# Binding the strands and loops of a gamma carbonic anhydrase family protein

A histidine on a strand, able both to share hydrogen bonds and to offer its ring to greasy side chains, marks this site on a bacterial gamma carbonic anhydrase family protein. The binder is a helical miniprotein of 73 residues. All structures and binding outcomes here are computed, and none are measured.

Target sequence: MVPYKEISPKLDNSVFLADGARVVGDVVMEKNGSVWFNAVVRGDVHSIYIGENTNIQDNALIHCTFKKFPTKIGKNVSIGHLAIVHGCTIENGCLIGMGAIIMDDAVIGEDSIVGAGSIVTQGVKIPPRSLVIGSPAKVIRQVTDKEVEGILATTLRYLEYAKGFDFTVG

Starting binder: SEEADEEMAKDLFLEMIEILFEVGVPGAEKTAREQLAILKRQFAGNPEFVARLERAADELIAELKAEQARRQQ

Co-folded model of the target and the binder:
């Protein structure tokens, strides 16, 4: 049994946390990250790493499998509303569509798009620049340069949204 | 396997429901129902699994709502 209370999140000072956001335990978040309304990042059973400029959108769940699989999310990633990202690796520049589920030991290669509601199953390794859709998710084509630029634009948009919120004294 | 993947999807979804209620997320049931609807569409080809998933979600949500109400007293 590993005491959760001995490990606190390490969030860069620039990280934005919206109302109801919960970041718990062994979590590292780099510069300009954001955790949006009611999203949960729960590093209580293994470690979670989240790279620069990455946004975790409303009601998403980031979690791990006890002692087996950490969760590692790269930079410039967007995790869509309601997504479940569990014990997996999401490389830089990916877009995880709303309601998608990414299962243990899966790898989403750099600059890839997981379609909304898609299920990337246990241990699946998705090559870079892949558009994947379905349950189980399958690569249906390569992501275009325009789409890569669009993913980056989305992360910049979320950074600007975060700047628009004022602190309020609670 | 396909069967193991289905069970893992169910387990992760039920875990999501538990966490939403545990932390007191506003609209936890509504959010759980939205994700359930997505999963039912994704697994429409396996109606027996969809029925089990929906039953498990209904039972868990009912239990968590009752527990939540007791804790708010």
């Amino acid at each position: 049994m590993v005491p959760y209370k001995e490990i606190s999140p390490k969030l860069d000072n620039s990280v934005f946390l919206a109302d109801g956001a919960r970041v718990v335990g062994d979590v590292v978040m780099e510069k300009n990250g954001s955790v949006w309304f009611n999203a949960v990042v729960r590093g209580d059973v293994h470690s979670i790493y989240i790279g620069e400029n990455t946004n975790i959108q409303d009601n998403a769940l980031i979690h791990c499998t006890f002692k087996k699989f950490p969760t590692k999310i790269g930079k410039n990633v967007s995790i869509g509303h309601l997504a479940i990202v569990h014990g997996c690796t999401i490389e830089n520049g990916c877009l995880i569509g709303m309601g998608a589920i990414i299962m243990d030991d899966a790898v989403i290669g750099e600059d890839s798009i997981v379609g909304a509601g898609s299920i990337v199953t246990q241990g699946v390794k998705i090559p870079p620049r892949s558009l994947v859709i379905g349950s189980p998710a399958k690569v249906i084509r390569q992501v275009t340069d325009k789409e890569v630029e669009g993913i980056l634009a989305t992360t910049l948009r979320y950074l600007e949204y975060a700047k628009g919120f004022d602190f309020t004294v609670g | 396997s396909e069967e193991a993947d289905e069970e893992m999807a169910k387990d992760l979804f039920l875990e999501m429901i538990e966490i939403l209620f545990e932390v007191g997320v506003p609209g936890a049931e509504k959010t759980a129902r939205e994700q359930l609807a997505i999963l039912k569409r994704q697994f429409a080809g396996n109606p027996e699994f969809v029925a089990r998933l929906e039953r498990a979600a209904d039972e868990l949500i009912a239990e968590l709502k009752a527990e939540q109400a007791r804790r708010q007293q």

That histidine is the target's H86. The binder's first helix runs past it and the target's H63, L61 and I84, reaching from Q122 at one end to R22 at the other. The second helix follows target loops bearing N59, G99, G117 and I119.

Changes are always in the binder. Each mutant is built on the running best, initially the starting binder, and its changes carry forward only if it is predicted to do better.

## Mutant 1: Q35H and Q42R

Which way does affinity move with Q35H and Q42R?

Prediction: Downward. In the second helix, binder Q35 hydrogen-bonds to the target's G99 backbone, whereas histidine bonds to L82 and leans on I84. Arginine at binder position 42 keeps the contacts with target G117 and S135 and adds a backbone bond to A116. Losing the G99 bond may outweigh these additions.

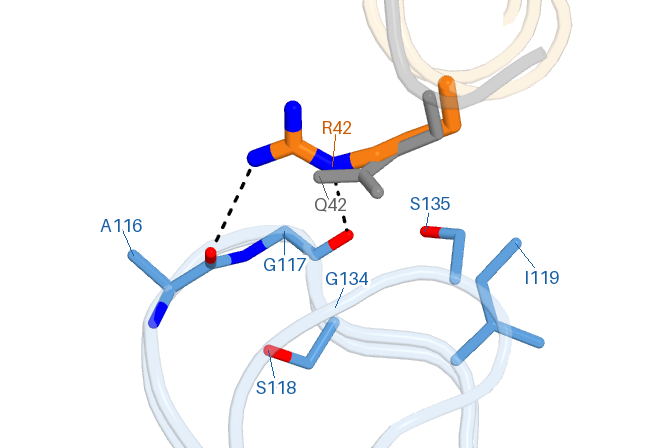
Q42R near target A116, G117 and S135, with the old side chain gray, the new one orange and target residues blue. In every panel, a dashed line is a polar contact in that particular model; some don't hold up in repeat predictions, and the text doesn't count them.

## Mutant 2: E15H and Q42L

Before we order it, does E15H with Q42L hurt binding?

Prediction: Yes, binding suffers badly, and the binder has no reliable placement. Its E15, midway along the first helix, hydrogen-bonds to target H63 and H86. Histidine lacks that negative charge, and leucine cannot repeat binder Q42's side-chain bond to the target backbone. Either could contribute.

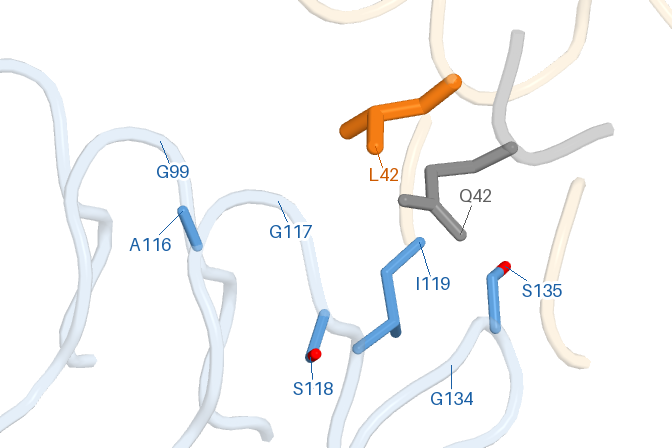
Q42L near target G117, I119 and S135.

## Mutant 3: M8I and I38L

Is a colleague right that M8I with I38L binds more poorly?

Prediction: No, binding is comparable. Early in the first helix, isoleucine keeps methionine's contacts with target M103 and Q122 but misses D104. In the second, leucine settles against target L82, which isoleucine only grazes. Both positions stay hydrophobic, which may explain the tolerance.

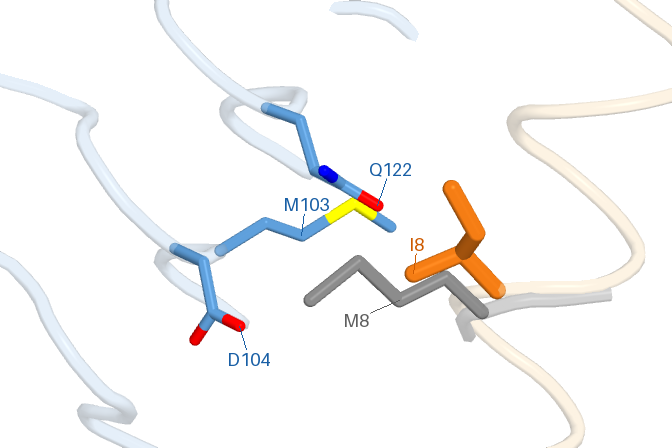
M8I near target M103, D104 and Q122.

## Mutant 4: M8S and I38A

Does M8S with I38A weaken the interaction?

Prediction: Yes, it weakens, and the docking becomes uncertain. Serine and alanine offer much less surface to cover target M103 and L82. Comparison with mutant 3 suggests that at least one of these positions needs some bulk.

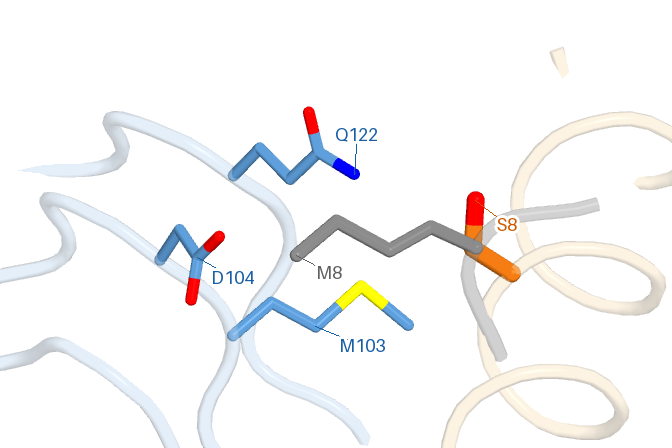
M8S near target M103, D104 and Q122.

## Mutant 5: E15R and F43Y

Does E15R with F43Y help or hurt?

Prediction: It hurts greatly, leaving no trustworthy model of the complex. Arginine replaces the acceptor facing the target's histidines with a long, positive donor. Tyrosine adds a hydroxyl to the binder ring that rests on target I119. The recurrence of position 15 is suggestive, though tyrosine may share the blame.

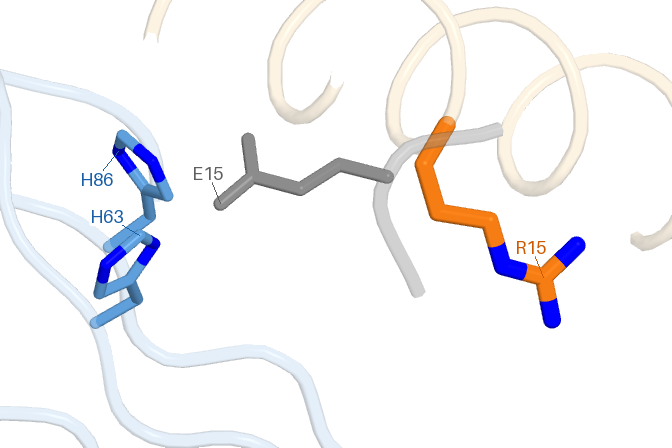
E15R near target H63 and H86.

## Mutant 6: E34Q and Q42A

Might E34Q with Q42A reduce the binder's hold?

Prediction: No, the hold becomes firmer. Neutral glutamine lies against target L82, which glutamate only brushes. Alanine gives up the bond to target G117 and scarcely meets that loop, while binder Q35 and L39 gain contact with target I84 and I101. Shedding charge beside a leucine, or bulk beside a loop, may let the second helix seat better. Both changes enter the running best.

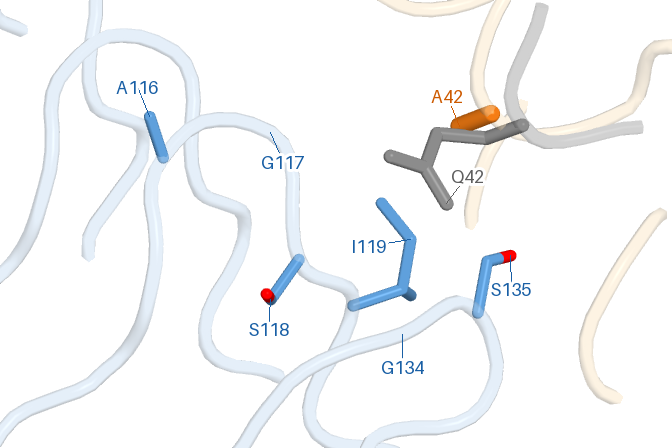
Q42A near target G117, I119 and S135.

## Mutant 7: E22T and I38D

Where does affinity go with E22T and I38D?

Prediction: Sharply downward, with no dependable binding arrangement. Late in the first helix, binder E22 forms a salt bridge with target R42, which threonine cannot do. Aspartate puts a charge where isoleucine meets target L82 and G99, and burying it would probably be costly.

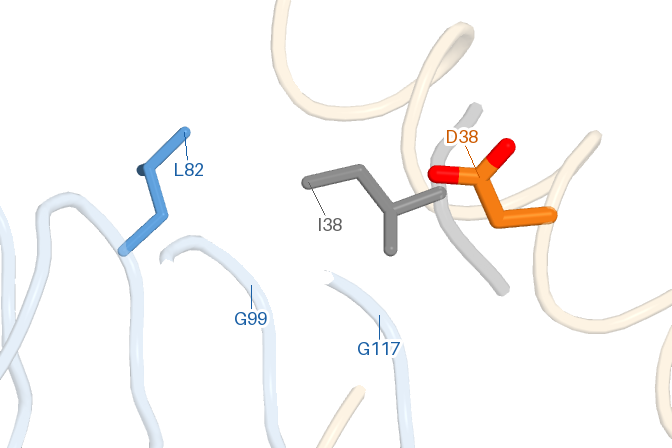
I38D near target L82, G99 and G117.

## Mutant 8: F13W and Q34F

Before F13W with Q34F goes on the order sheet, does it harm binding?

Prediction: Yes, severely. Binder F13 skims target I84, but tryptophan finds no lasting partner. Phenylalanine at 34 still meets target L82. Although the first helix gains bonds to target Q122, binder T31 leaves target N59 and binder F43 leaves target I119. The added bulk may shift the second helix.

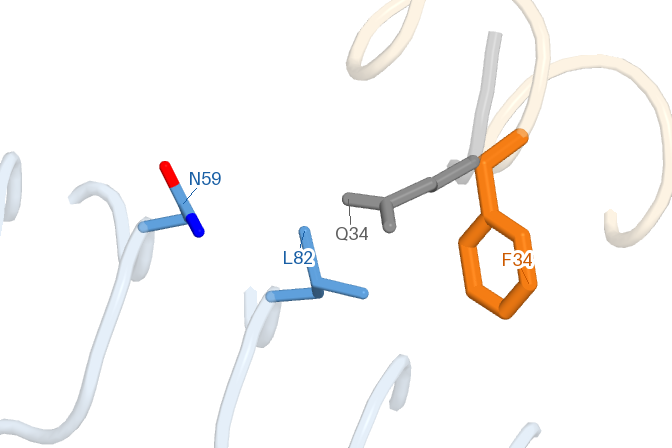
Q34F near target N59 and L82.

## Mutant 9: D5A and L12F

A colleague expects D5A with L12F to bind more poorly. Do you agree?

Prediction: Yes, much more poorly. Near the binder's N-terminus, alanine loses most of aspartate's contact with target T121. Phenylalanine meets target H86 and M103 just as leucine does, and binder Q35 slips off target I84. These modest differences do not explain so large a drop.

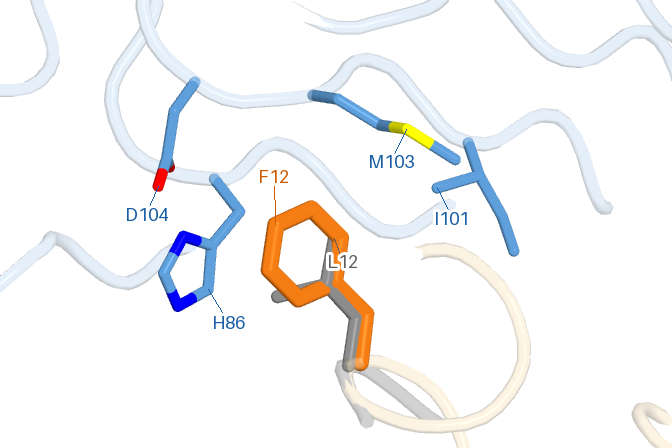
L12F near target H86 and M103.

## Mutant 10: E22Y and A42Y

Is the interaction weaker with E22Y and A42Y?

Prediction: Yes, far weaker, and the binder's position is in doubt. The salt bridge to target R42 is again impossible, and a large ring replaces alanine beside the target's G117 loop. Lost charge pairing and crowding are both plausible causes.

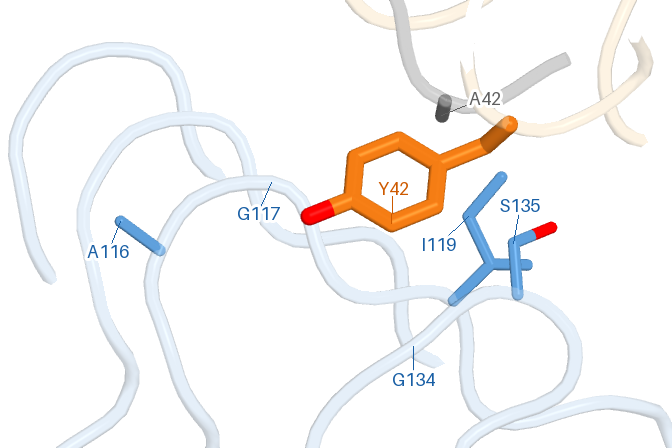
A42Y near target G117, I119 and S135.

## Mutant 11: A42H and F43L

Do A42H and F43L help or hurt?

Prediction: They hurt. Histidine reaches target A116 and G117 and bonds to the A116 backbone. Leucine touches target S135 instead of phenylalanine's partner, I119, and binder T31 loses its bond to target N59. As in mutant 1, a new bond from position 42 does not guarantee a predicted gain.

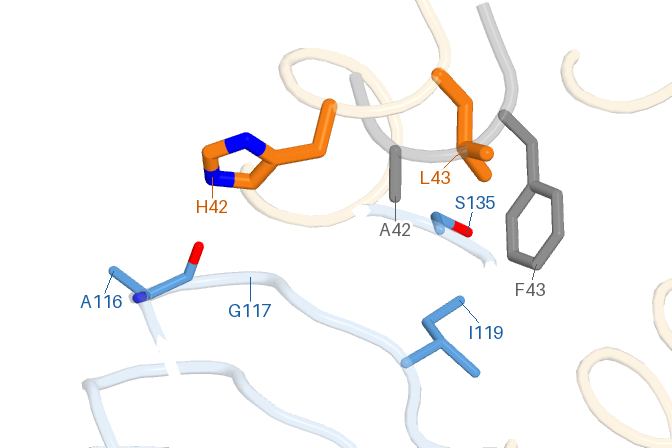
A42H and F43L near target A116, G117, I119 and S135.

## Mutant 12: A9V and I38K

May I ask whether A9V with I38K loosens the hold?

Prediction: Yes, the hold is greatly reduced. In the first helix, valine makes fuller contact with target M103 than alanine does. Lysine, however, abandons target L82 and G99, and binder E15 loses its bond to target H86. Together with mutant 7, this suggests that position 38 dislikes either charge.

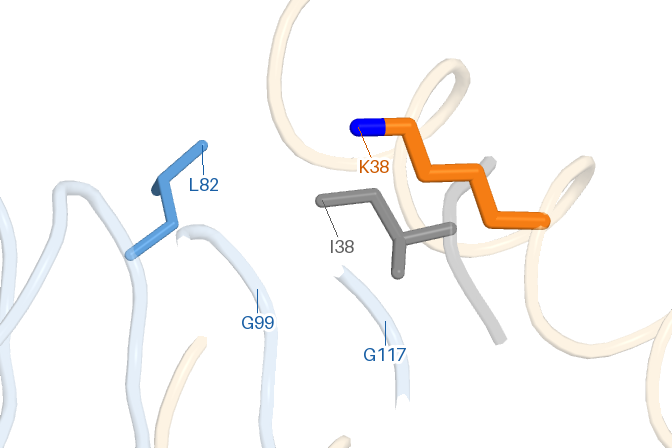
I38K near target L82, G99 and G117.

## Mutant 13: M8Q and M16F

In which direction do M8Q and M16F move affinity?

Prediction: It stays about where it is. Glutamine keeps target M103, drops D104 and hydrogen-bonds to Q122. Phenylalanine covers the same hydrophobic target residues as methionine, L61 and I84. Gains at target V40 and R22 may offset losses at N59 and L82. Neither change is kept.

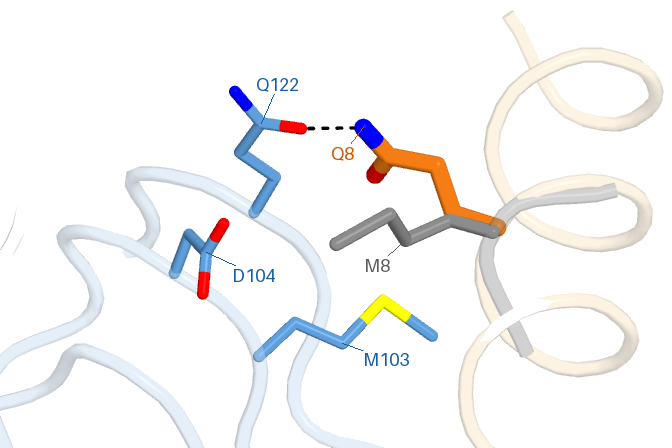
M8Q near target M103, D104 and Q122.

## Mutant 14: E2R and A4E

Before we make it, does E2R with A4E hurt binding?

Prediction: No, it is essentially neutral. Neither residue tried at position 2 engages the target, and glutamate at 4 loses only alanine's faint touch on target Q122. Binder G24 gains a backbone bond to target R22 without evident benefit. The helix tip seems to lie mostly outside the interface.

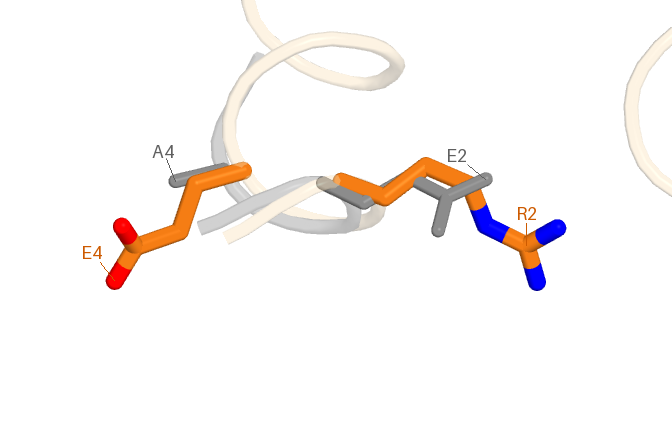
A4E and E2R, with no target residue close enough to draw.

## Mutant 15: E15D and L39D

Is it true, as a colleague thinks, that E15D with L39D binds more poorly?

Prediction: Yes, by a wide margin, and no convincing complex emerges. Aspartate keeps the charge at 15 but may be too short to bridge target H63 and H86. At 39 it replaces a leucine lying against target I101, a poor setting for a carboxylate, so the length explanation remains unproven.

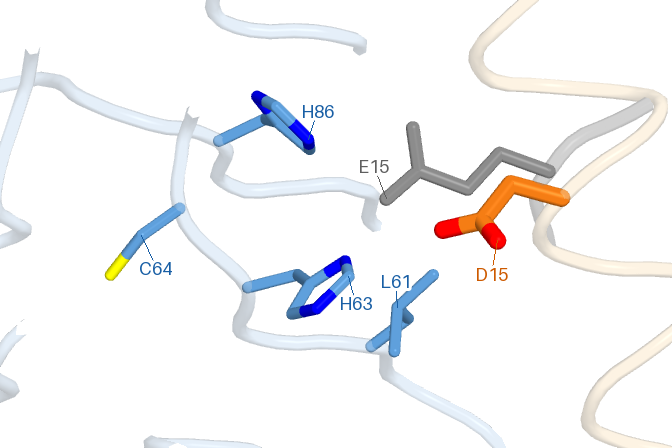
E15D near target H63 and H86.

## Mutant 16: P26E and I38L

Do P26E and I38L weaken the interaction?

Prediction: Yes, they weaken it. In the binder's connecting loop, proline brushes target R22 and N38, while glutamate brushes only N38. Leucine sits more loosely against target L82 and G99 than isoleucine. Losing proline's rigidity may matter, since I38L is tolerated in mutant 3, though with a different partner and background.

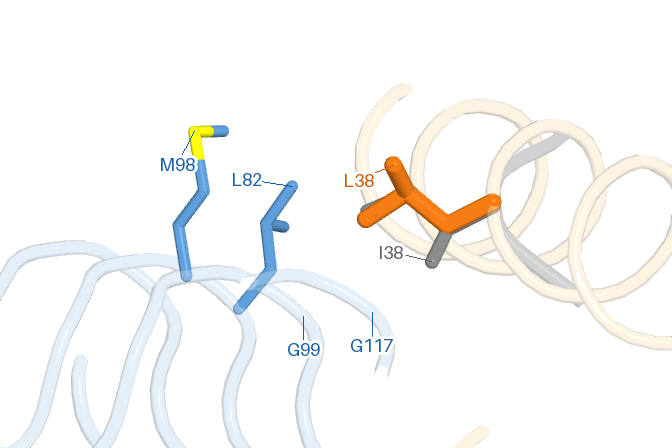
I38L near target L82 and G99.

## Mutant 17: M8R and V23L

Does M8R with V23L help or hurt?

Prediction: It helps greatly. Arginine keeps contact with target M103, forms a salt bridge with D104 and hydrogen-bonds to Q122. At the helix's other end, leucine extends beyond valine's partner, target R22, to V24 and V40. The backbones of binder L23 and G24 bond to target R22, and that of binder A42 to target S135, although the second helix loses contact with target I84 and I101.

Glutamine at 8 also bonds to Q122 without a net predicted gain, so the salt bridge and the broader hydrophobic contact are the likelier causes. Their shares cannot be separated. Both changes join the running best.

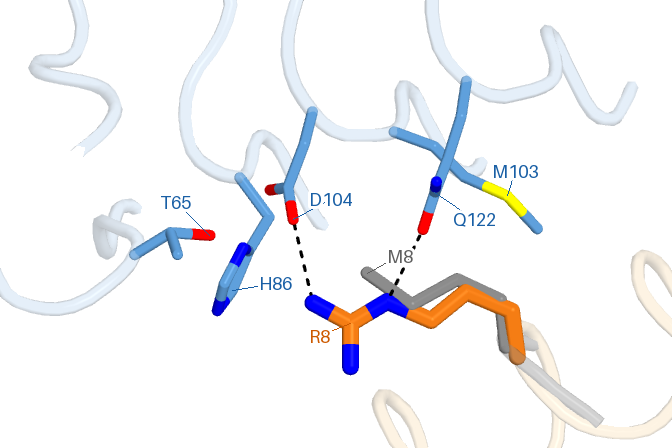
M8R near target M103, D104 and Q122.

## Mutant 18: Q35L and Q72N

Could Q35L with Q72N reduce the hold on the target?

Prediction: Yes, drastically. Leucine nestles against target I84 and G99 but cannot make glutamine's bond to the G99 backbone. Binder L39 regains target I101, while binder Q34 loses target L82. Position 72, in the third helix, stays clear of the target, so the lost bond is the likelier cause, consistent with mutant 1.

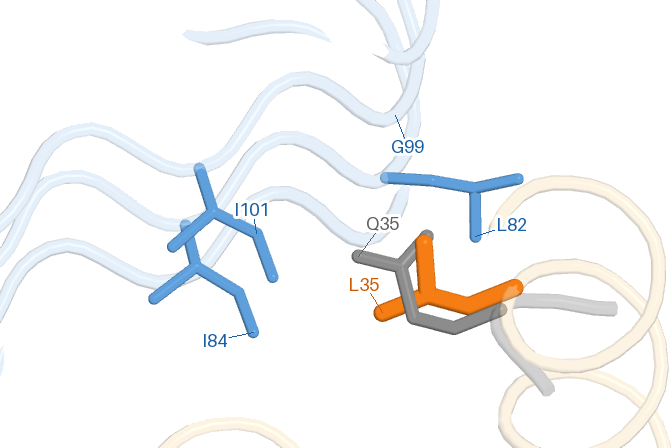
Q35L near target I84 and G99.

## What this target asks of a binder

The best design is mutant 17, carrying M8R, V23L, E34Q and Q42A. It is predicted to bind far better than the starting binder, with a confidently modelled interface.

Final binder: SEEADEERAKDLFLEMIEILFELGVPGAEKTARQQLAILKRAFAGNPEFVARLERAADELIAELKAEQARRQQ

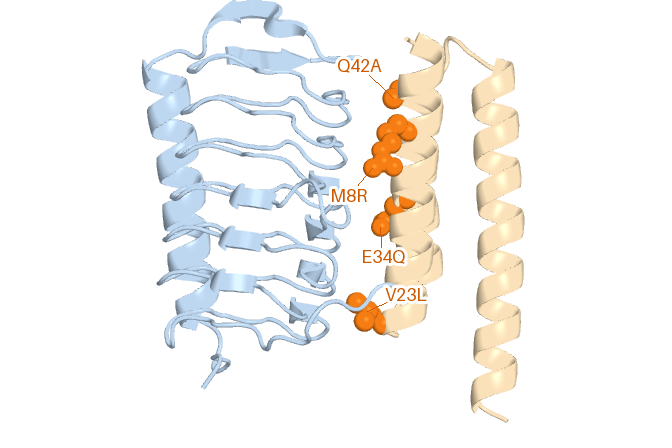
The final complex, with the target pale blue, the binder pale orange and side chains that differ from the start as orange spheres.

Along the first helix, the predictions favor charged residues matched to specific partners: arginine at 8 for target D104, glutamate at 15 for target H63 and H86, and glutamate at 22 for target R42. Hydrophobic side chains fill the spaces, with binder L12, M16 and I19 covering target M103, I84 and L61, and binder L23 reaching target V24 and V40.

Along the second helix, they favor neutral glutamine at 34 beside target L82, glutamine at 35 for the target's G99 backbone, an aliphatic residue at 38, small alanine at 42, and phenylalanine at 43 against target I119. The binder's loop proline and its T31, which bonds to target N59, also appear worth keeping.

The predictions disfavor replacing E15, E22 or Q35, putting charge at 38 or 39, and adding large rings at 12, 13, 34 or 42. Because every mutant carries two changes, these preferences are inferences, best supported where several mutants agree.